The target is a DUF86 domain-containing protein from Burkholderiales.

Target sequence: MYHRSLYDIVMETGASIGQLIQALQSEDELFASTLTLRAIEAQLLIMAHTLGNVTPALHQRLIEVDWNGWTVLHDKLRHGVEPRRSEIWYAVSALVPQTMALLQDLRRKQPVWFELGY

Starting minibinder sequence: PLSEEEKEERRELLNFKEDEPLVVMKFIVTKAAQHLKESFDLDIDDDLIKEGKEADDKEAAYEVKDKILEIIQ

The two are predicted to dock like this:
Amino acid sequence: MYHRSLYDIVMETGASIGQLIQALQSEDELFASTLTLRAIEAQLLIMAHTLGNVTPALHQRLIEVDWNGWTVLHDKLRHGVEPRRSEIWYAVSALVPQTMALLQDLRRKQPVWFELGY
Amino acid sequence: PLSEEEKEERRELLNFKEDEPLVVMKFIVTKAAQHLKESFDLDIDDDLIKEGKEADDKEAAYEVKDKILEIIQ
């Protein structure tokens, strides 16, 4: 249940961020829309919380994830500190997609770990 | 029944940091309730999932968390 719950939450929030960004023509457009920015920040915060609760064993299997990036982002967002524009753009354009890809790859290699009864 | 290690792993998902915003707590407790219902065919009332979706403050979200923890104890 735990690994599957983490996987599903990460994929669901990442997909929501992807859909929100897919409609944008530029980085500037993101930061011009308060509603879009708040929606993305809510999804980033859910994702960062979920990843912040990763077990040491799972962390070791996902060593390539930018864990410091997630920790810094989580701390800023949960305390109401607005991240720098470059930090948000890095998060949505690189941090999120790379984390999703690494987690998908791990599930493909270790499918039993992500069964709901595990 | 779940081992103590399995119970601890499931508790980790629900371990909210200080000042975690309601939007996070609400989403996570709702997802956890849904997964428990799906995974274990437990007698999870759809009302528990609804309580998570409709939580208006942190107290309400913590009540849902406590109910989930009772089920997995």

All structures and effects on binding described here are computed predictions, not laboratory measurements.

## Trial 1: F16W

The binder replacement F16W is inferior by the score to the starting design, which serves as the first template. Loop residue F16 rests against target H49, whereas the tryptophan variant cannot be placed reliably on the target. The larger ring may not fit beside the histidine.

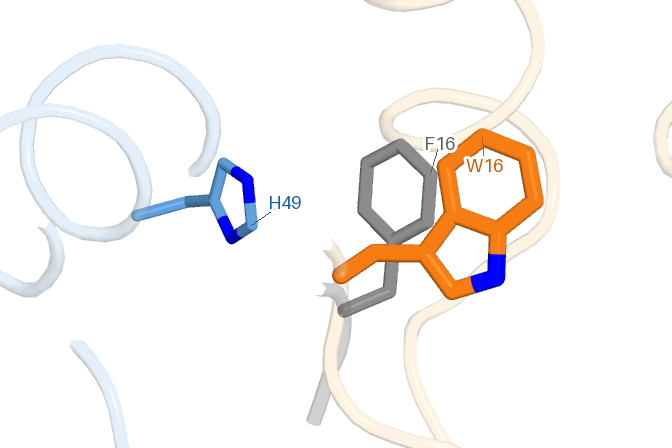
F16W beside target H49, with the old side chain gray, the new one orange and the target blue. Dashes in these pictures mark polar contacts in a single prediction; the text goes by what most predictions agree on, which may be fewer bonds.

## Trial 2: E20Q

With E20Q, the design scores as inferior to the template. Binder E20, in the same loop, lies against target H49 and hydrogen-bonds to target H74. Glutamine has a similar shape but leaves the binding mode uncertain, which suggests that the negative charge matters.

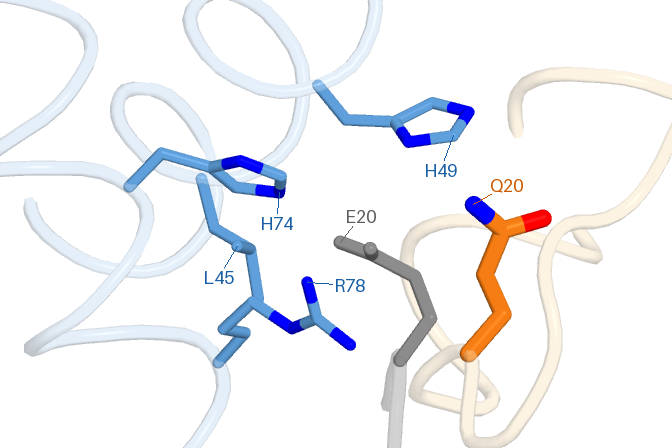
E20Q with target L45, H49, H74 and R78.

## Trial 3: E18K

The charge reversal E18K proves inferior and gives no dependable model of the complex. Binder loop residue E18 has no persistent target partner, so the contacts do not explain the result.

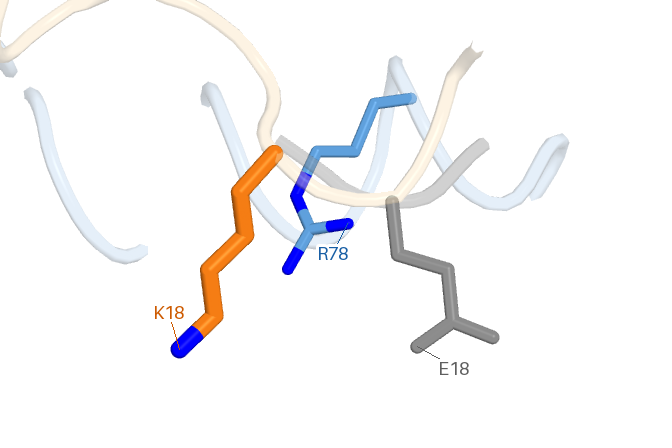
E18K superimposed on the template pose, with target R78.

## Trial 4: F40I

F40I is about level with the template by the score and is not retained. Binder loop residue F40 only grazes target L116, and isoleucine makes no lasting contact, so there seems to be little to lose here. Elsewhere, binder D19 settles against target H79.

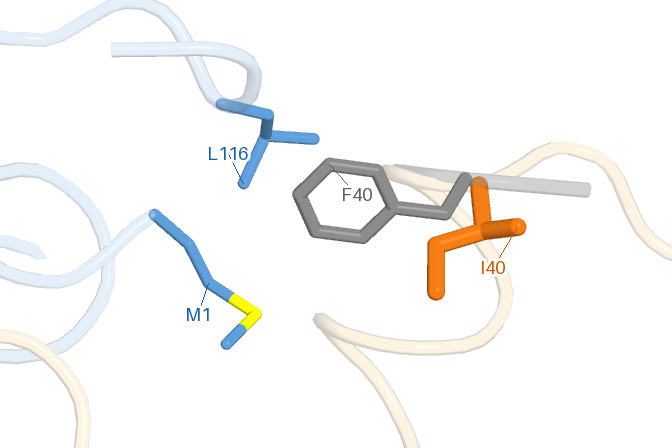
F40I with target M1 and L116.

## Trial 5: D19Y

D19Y yields an inferior design. Binder loop residue D19 merely brushes target R78 and H79, yet the tyrosine variant has no well-defined placement. Added bulk or lost charge could be responsible, but such faint contacts do not settle the cause.

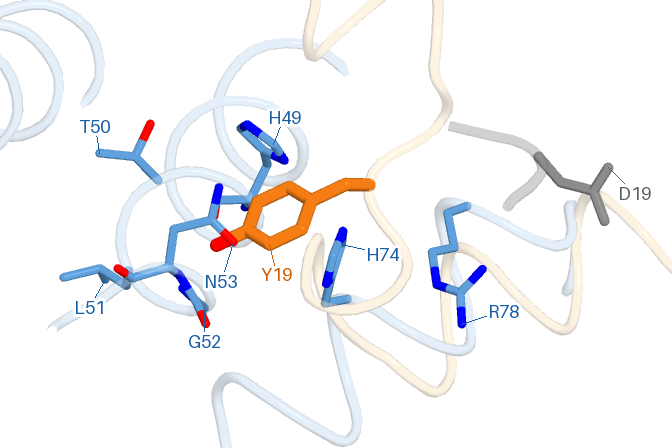
D19Y overlaid on the template pose, with target residues including H49, N53, H74 and R78.

## Trial 6: E12N

E12N, in the binder's first helix, is superior by the score and becomes the template. Both residues hydrogen-bond to target N53 through the backbone, and binder S39 loses its contact with target L116. Neither observation accounts for the gain.

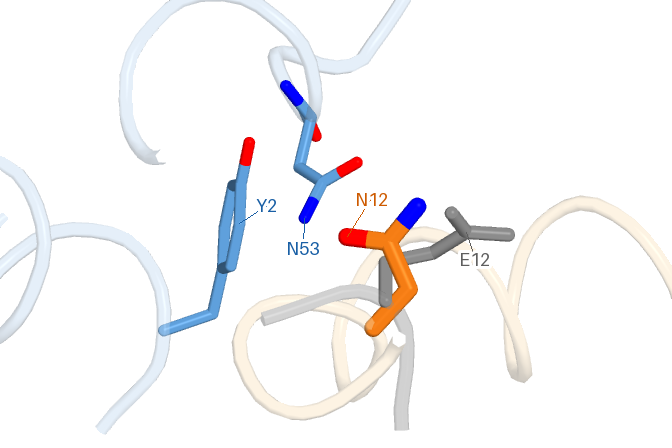
E12N with target Y2 and N53.

## Trial 7: L13F+P21L

The pair L13F+P21L is inferior to the new template. Binder L13, in the first helix, touches target I9 and makes a backbone hydrogen bond to target H49, while binder loop residue P21 sits against target L45 and R78. The variant does not dock convincingly. Crowding by phenylalanine and loss of proline's rigidity are both plausible causes, and the trial cannot separate them.

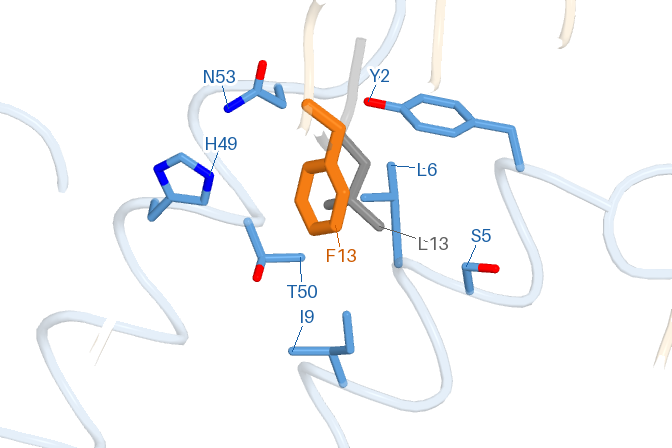
L13F with target residues including I9, H49, T50 and N53.

## Trial 8: H35D

By the score, H35D is far superior, and it joins E12N in the template. H35, in the binder's second helix, contacts target M1, S5, D8 and L116, with hydrogen bonds to S5 and D8. Aspartate keeps only the bond to S5.

Elsewhere, binder E6 meets target Y2, and binder E9 meets target H3 and bonds to the backbone of target S5. Hydrogen bonds from binder N12 and N15 to target N53, and from binder D19 to target H79, disappear. The smaller side chain may let the target's N-terminal segment settle against the binder's first helix.

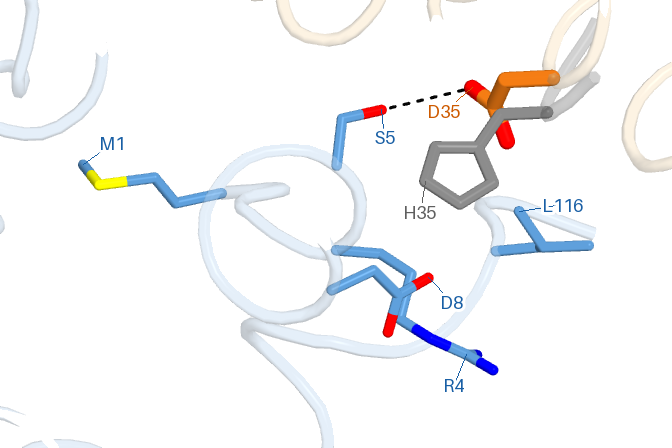
H35D with target M1, R4, S5, D8 and L116.

## Trial 9: D19T

D19T scores as far inferior to the template. Binder D19 again only skims target R78 and H79, but threonine leaves the complex poorly defined. Since both a small and a large neutral residue fare badly, aspartate's charge or its influence on loop shape probably matters more than size alone.

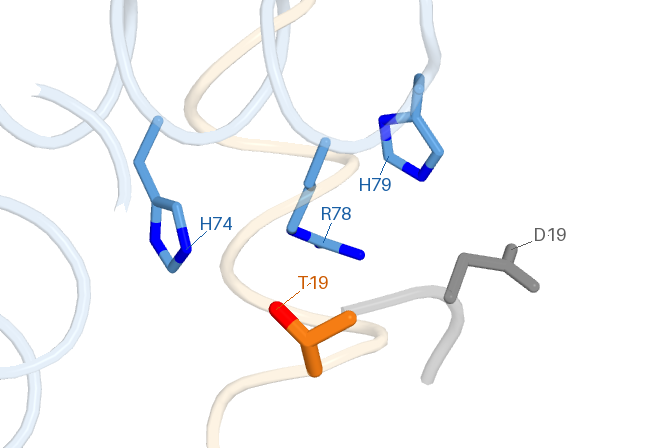
D19T laid onto the template pose, with target H74, R78 and H79.

## Trial 10: F27Y+D35H

Combining F27Y+D35H gives a far inferior score. Binder F27, in the second helix, lies against target I9, E12 and I46; tyrosine keeps both isoleucine contacts and hydrogen-bonds to target E12. Binder H35 recovers its contacts with target M1 and D8, and the backbone bonds to target N53 return, but binder E6 and E9 lose the contacts gained in trial 8. Undoing H35D could explain the decline by itself, so the effect of tyrosine remains unresolved.

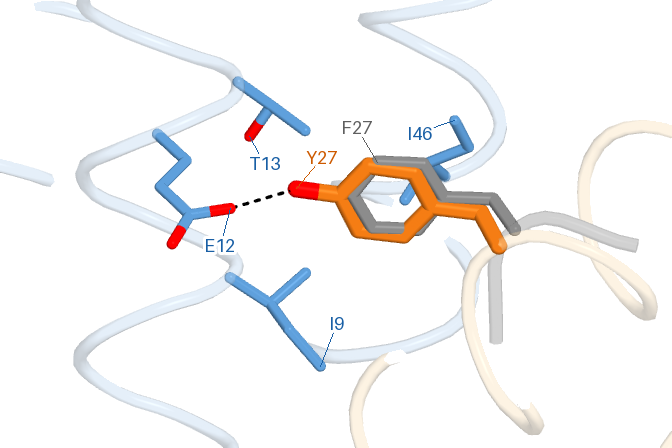
F27Y with target I9, E12, T13 and I46.

## Trial 11: R10P+K31R

R10P+K31R is superior by the score, and both replacements enter the template. In the binder's first helix, proline gives up the hydrogen bond from R10 to target S5 and finds no stable partner. In the second helix, arginine preserves lysine's contact with target I9 and salt bridge to target E12, and adds a salt bridge to target D8. Its broad guanidinium group suits these neighboring acids, although neither replacement is tested alone.

Binder E8 and D19 also engage target M1 and H79, respectively, while binder E6 releases target Y2 and binder E18 loses a backbone bond to target R78.

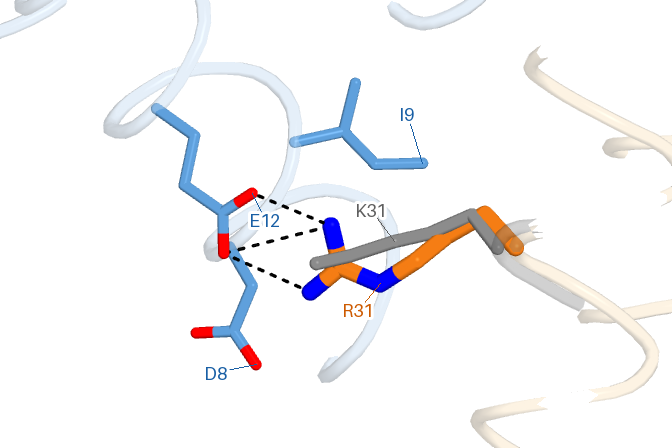
K31R with target D8, I9 and E12.

## Trial 12: E5Q+E20R

The E5Q+E20R variant is far inferior, and its position on the target is uncertain. In the template, first-helix residue E5 bonds to the backbone of target M1, and binder E20 contacts target H49 and bonds to target H74. Losing the acid at position 20 is a likely contributor, given E20Q, but E5Q may share the cost.

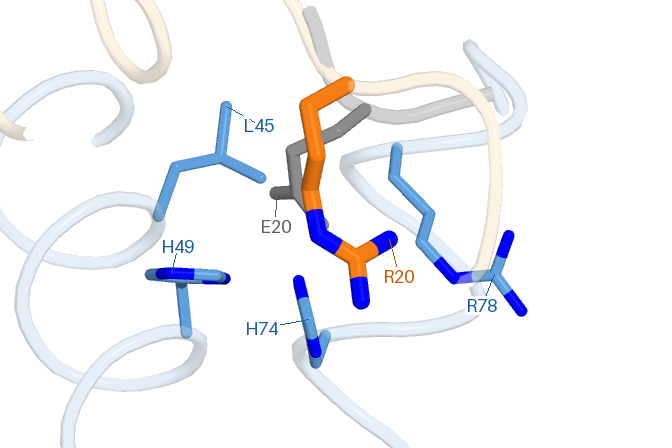
E20R superimposed on the template pose, with target L45, H49, H74 and R78.

## Trial 13: D19Y+R31D

The score ranks D19Y+R31D as far inferior. The replacements remove binder D19, now hydrogen-bonded to target H79, and binder R31, which bridges target D8 and E12, and no reliable complex emerges. Aspartate at position 31 would be expected to repel those acids, but D19Y is already unfavorable alone, so the loss cannot be apportioned.

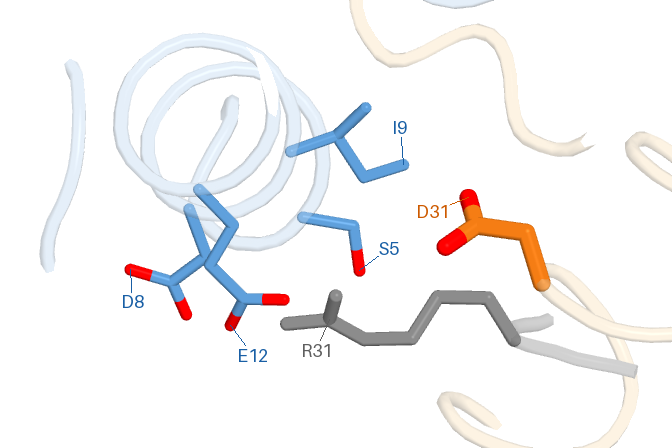
R31D overlaid on the template pose, with target S5, D8, I9 and E12.

## Trial 14: V24W+S39E

V24W+S39E, both in the binder's second helix, produces a far inferior design with no settled binding mode. Binder V24 nestles among target L45, I46 and H49, where tryptophan probably lacks room. Binder S39 hydrogen-bonds to target R4, and the longer glutamate might disturb that geometry despite its complementary charge. Either replacement could be responsible.

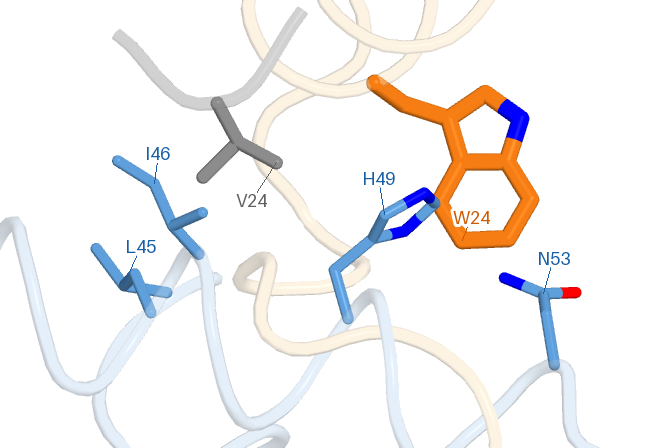
V24W laid onto the template pose, with target L45, I46, H49 and N53.

## Trial 15: N15Y

Relative to the template, N15Y is far inferior by the score. Binder loop residue N15 bonds to target N53 through its backbone, and the tyrosine variant cannot be positioned with confidence. The effect may be indirect, since asparagine readily adopts loop conformations that suit tyrosine less well.

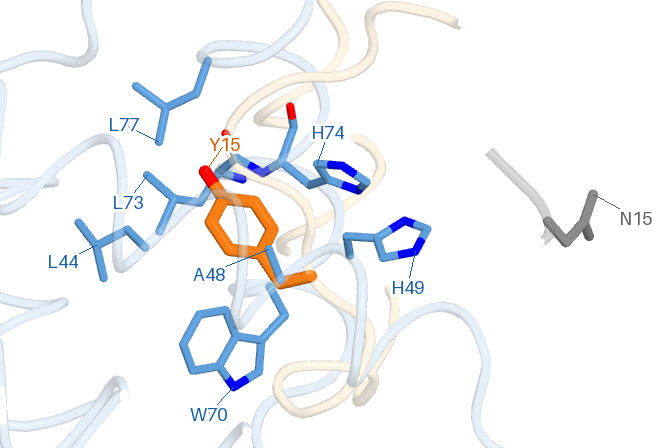
N15Y superimposed on the template pose, with target residues including H49, W70 and H74.

## Trial 16: E20A

E20A is far inferior by the score. Alanine keeps neither the contacts of binder E20 with target H49 and H74 nor the hydrogen bond to H74, and binder D19 stops packing against target H79. Together with the glutamine and arginine variants, this points to a need for a carboxylate that reaches the histidines.

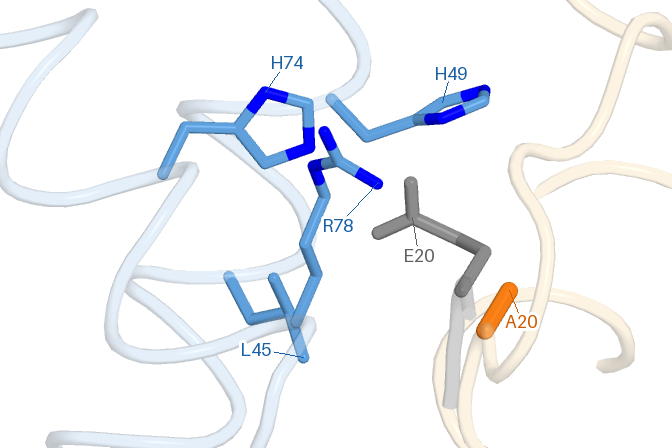
E20A with target L45, H49, H74 and R78.

## Trial 17: E8L+D19W

With E8L+D19W, the score is far inferior and the template stands. Binder E8, in the first helix, touches target M1, and binder D19 leans on and bonds to target H79; the variant gives no trustworthy arrangement. The result agrees with the other losses of D19, although the share due to E8L is unknown.

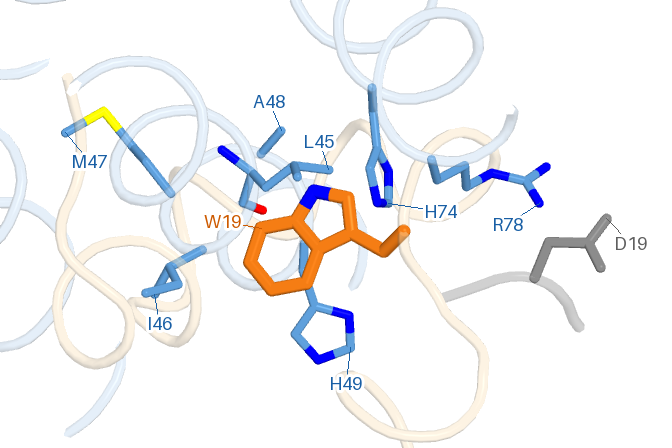
D19W overlaid on the template pose, with target residues including L45, H49, H74 and R78.

## The best design and the target's preferences

The best design carries R10P+E12N+K31R+H35D. It is far superior to the starting design by the score, and its interface is predicted with confidence.

Final sequence: PLSEEEKEEPRNLLNFKEDEPLVVMKFIVTRAAQDLKESFDLDIDDDLIKEGKEADDKEAAYEVKDKILEIIQ

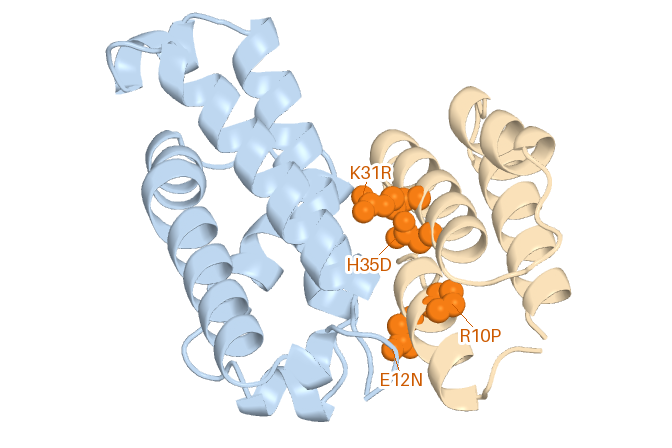
The final complex, with the target pale blue, the binder pale orange and the side chains that differ from the start as orange spheres.

The predictions favor a nonpolar center in which binder L13, F16, P21, V24, F27 and I28 cover the target surface around I9, L45, I46 and H49. Extra bulk is disfavored at position 16. Larger residues at 13, 21, 24 and 27 also accompany inferior scores, though only in paired replacements.

In the binder loop, the predictions favor E20 facing target H49 and H74, and D19 beside target H79. Every variant lacking either acid is inferior. Tyrosine at binder position 15 and lysine at 18 are also best avoided, whereas the peripheral F40 tolerates isoleucine.

Toward the target's N-terminus, the favored binder has aspartate rather than histidine at 35, bonded to target S5, while binder E5 and E9 bond to the target backbone. Position 31 appears to need a positive side chain, not an acid, opposite target D8 and E12; arginine is favored there in combination with P10. Asparagine is preferred to glutamate at binder position 12, for reasons the contacts do not reveal. Overall, predicted binding is best with a closely fitted nonpolar center, flanked by acids at the target's histidines and a basic residue at its acidic pair.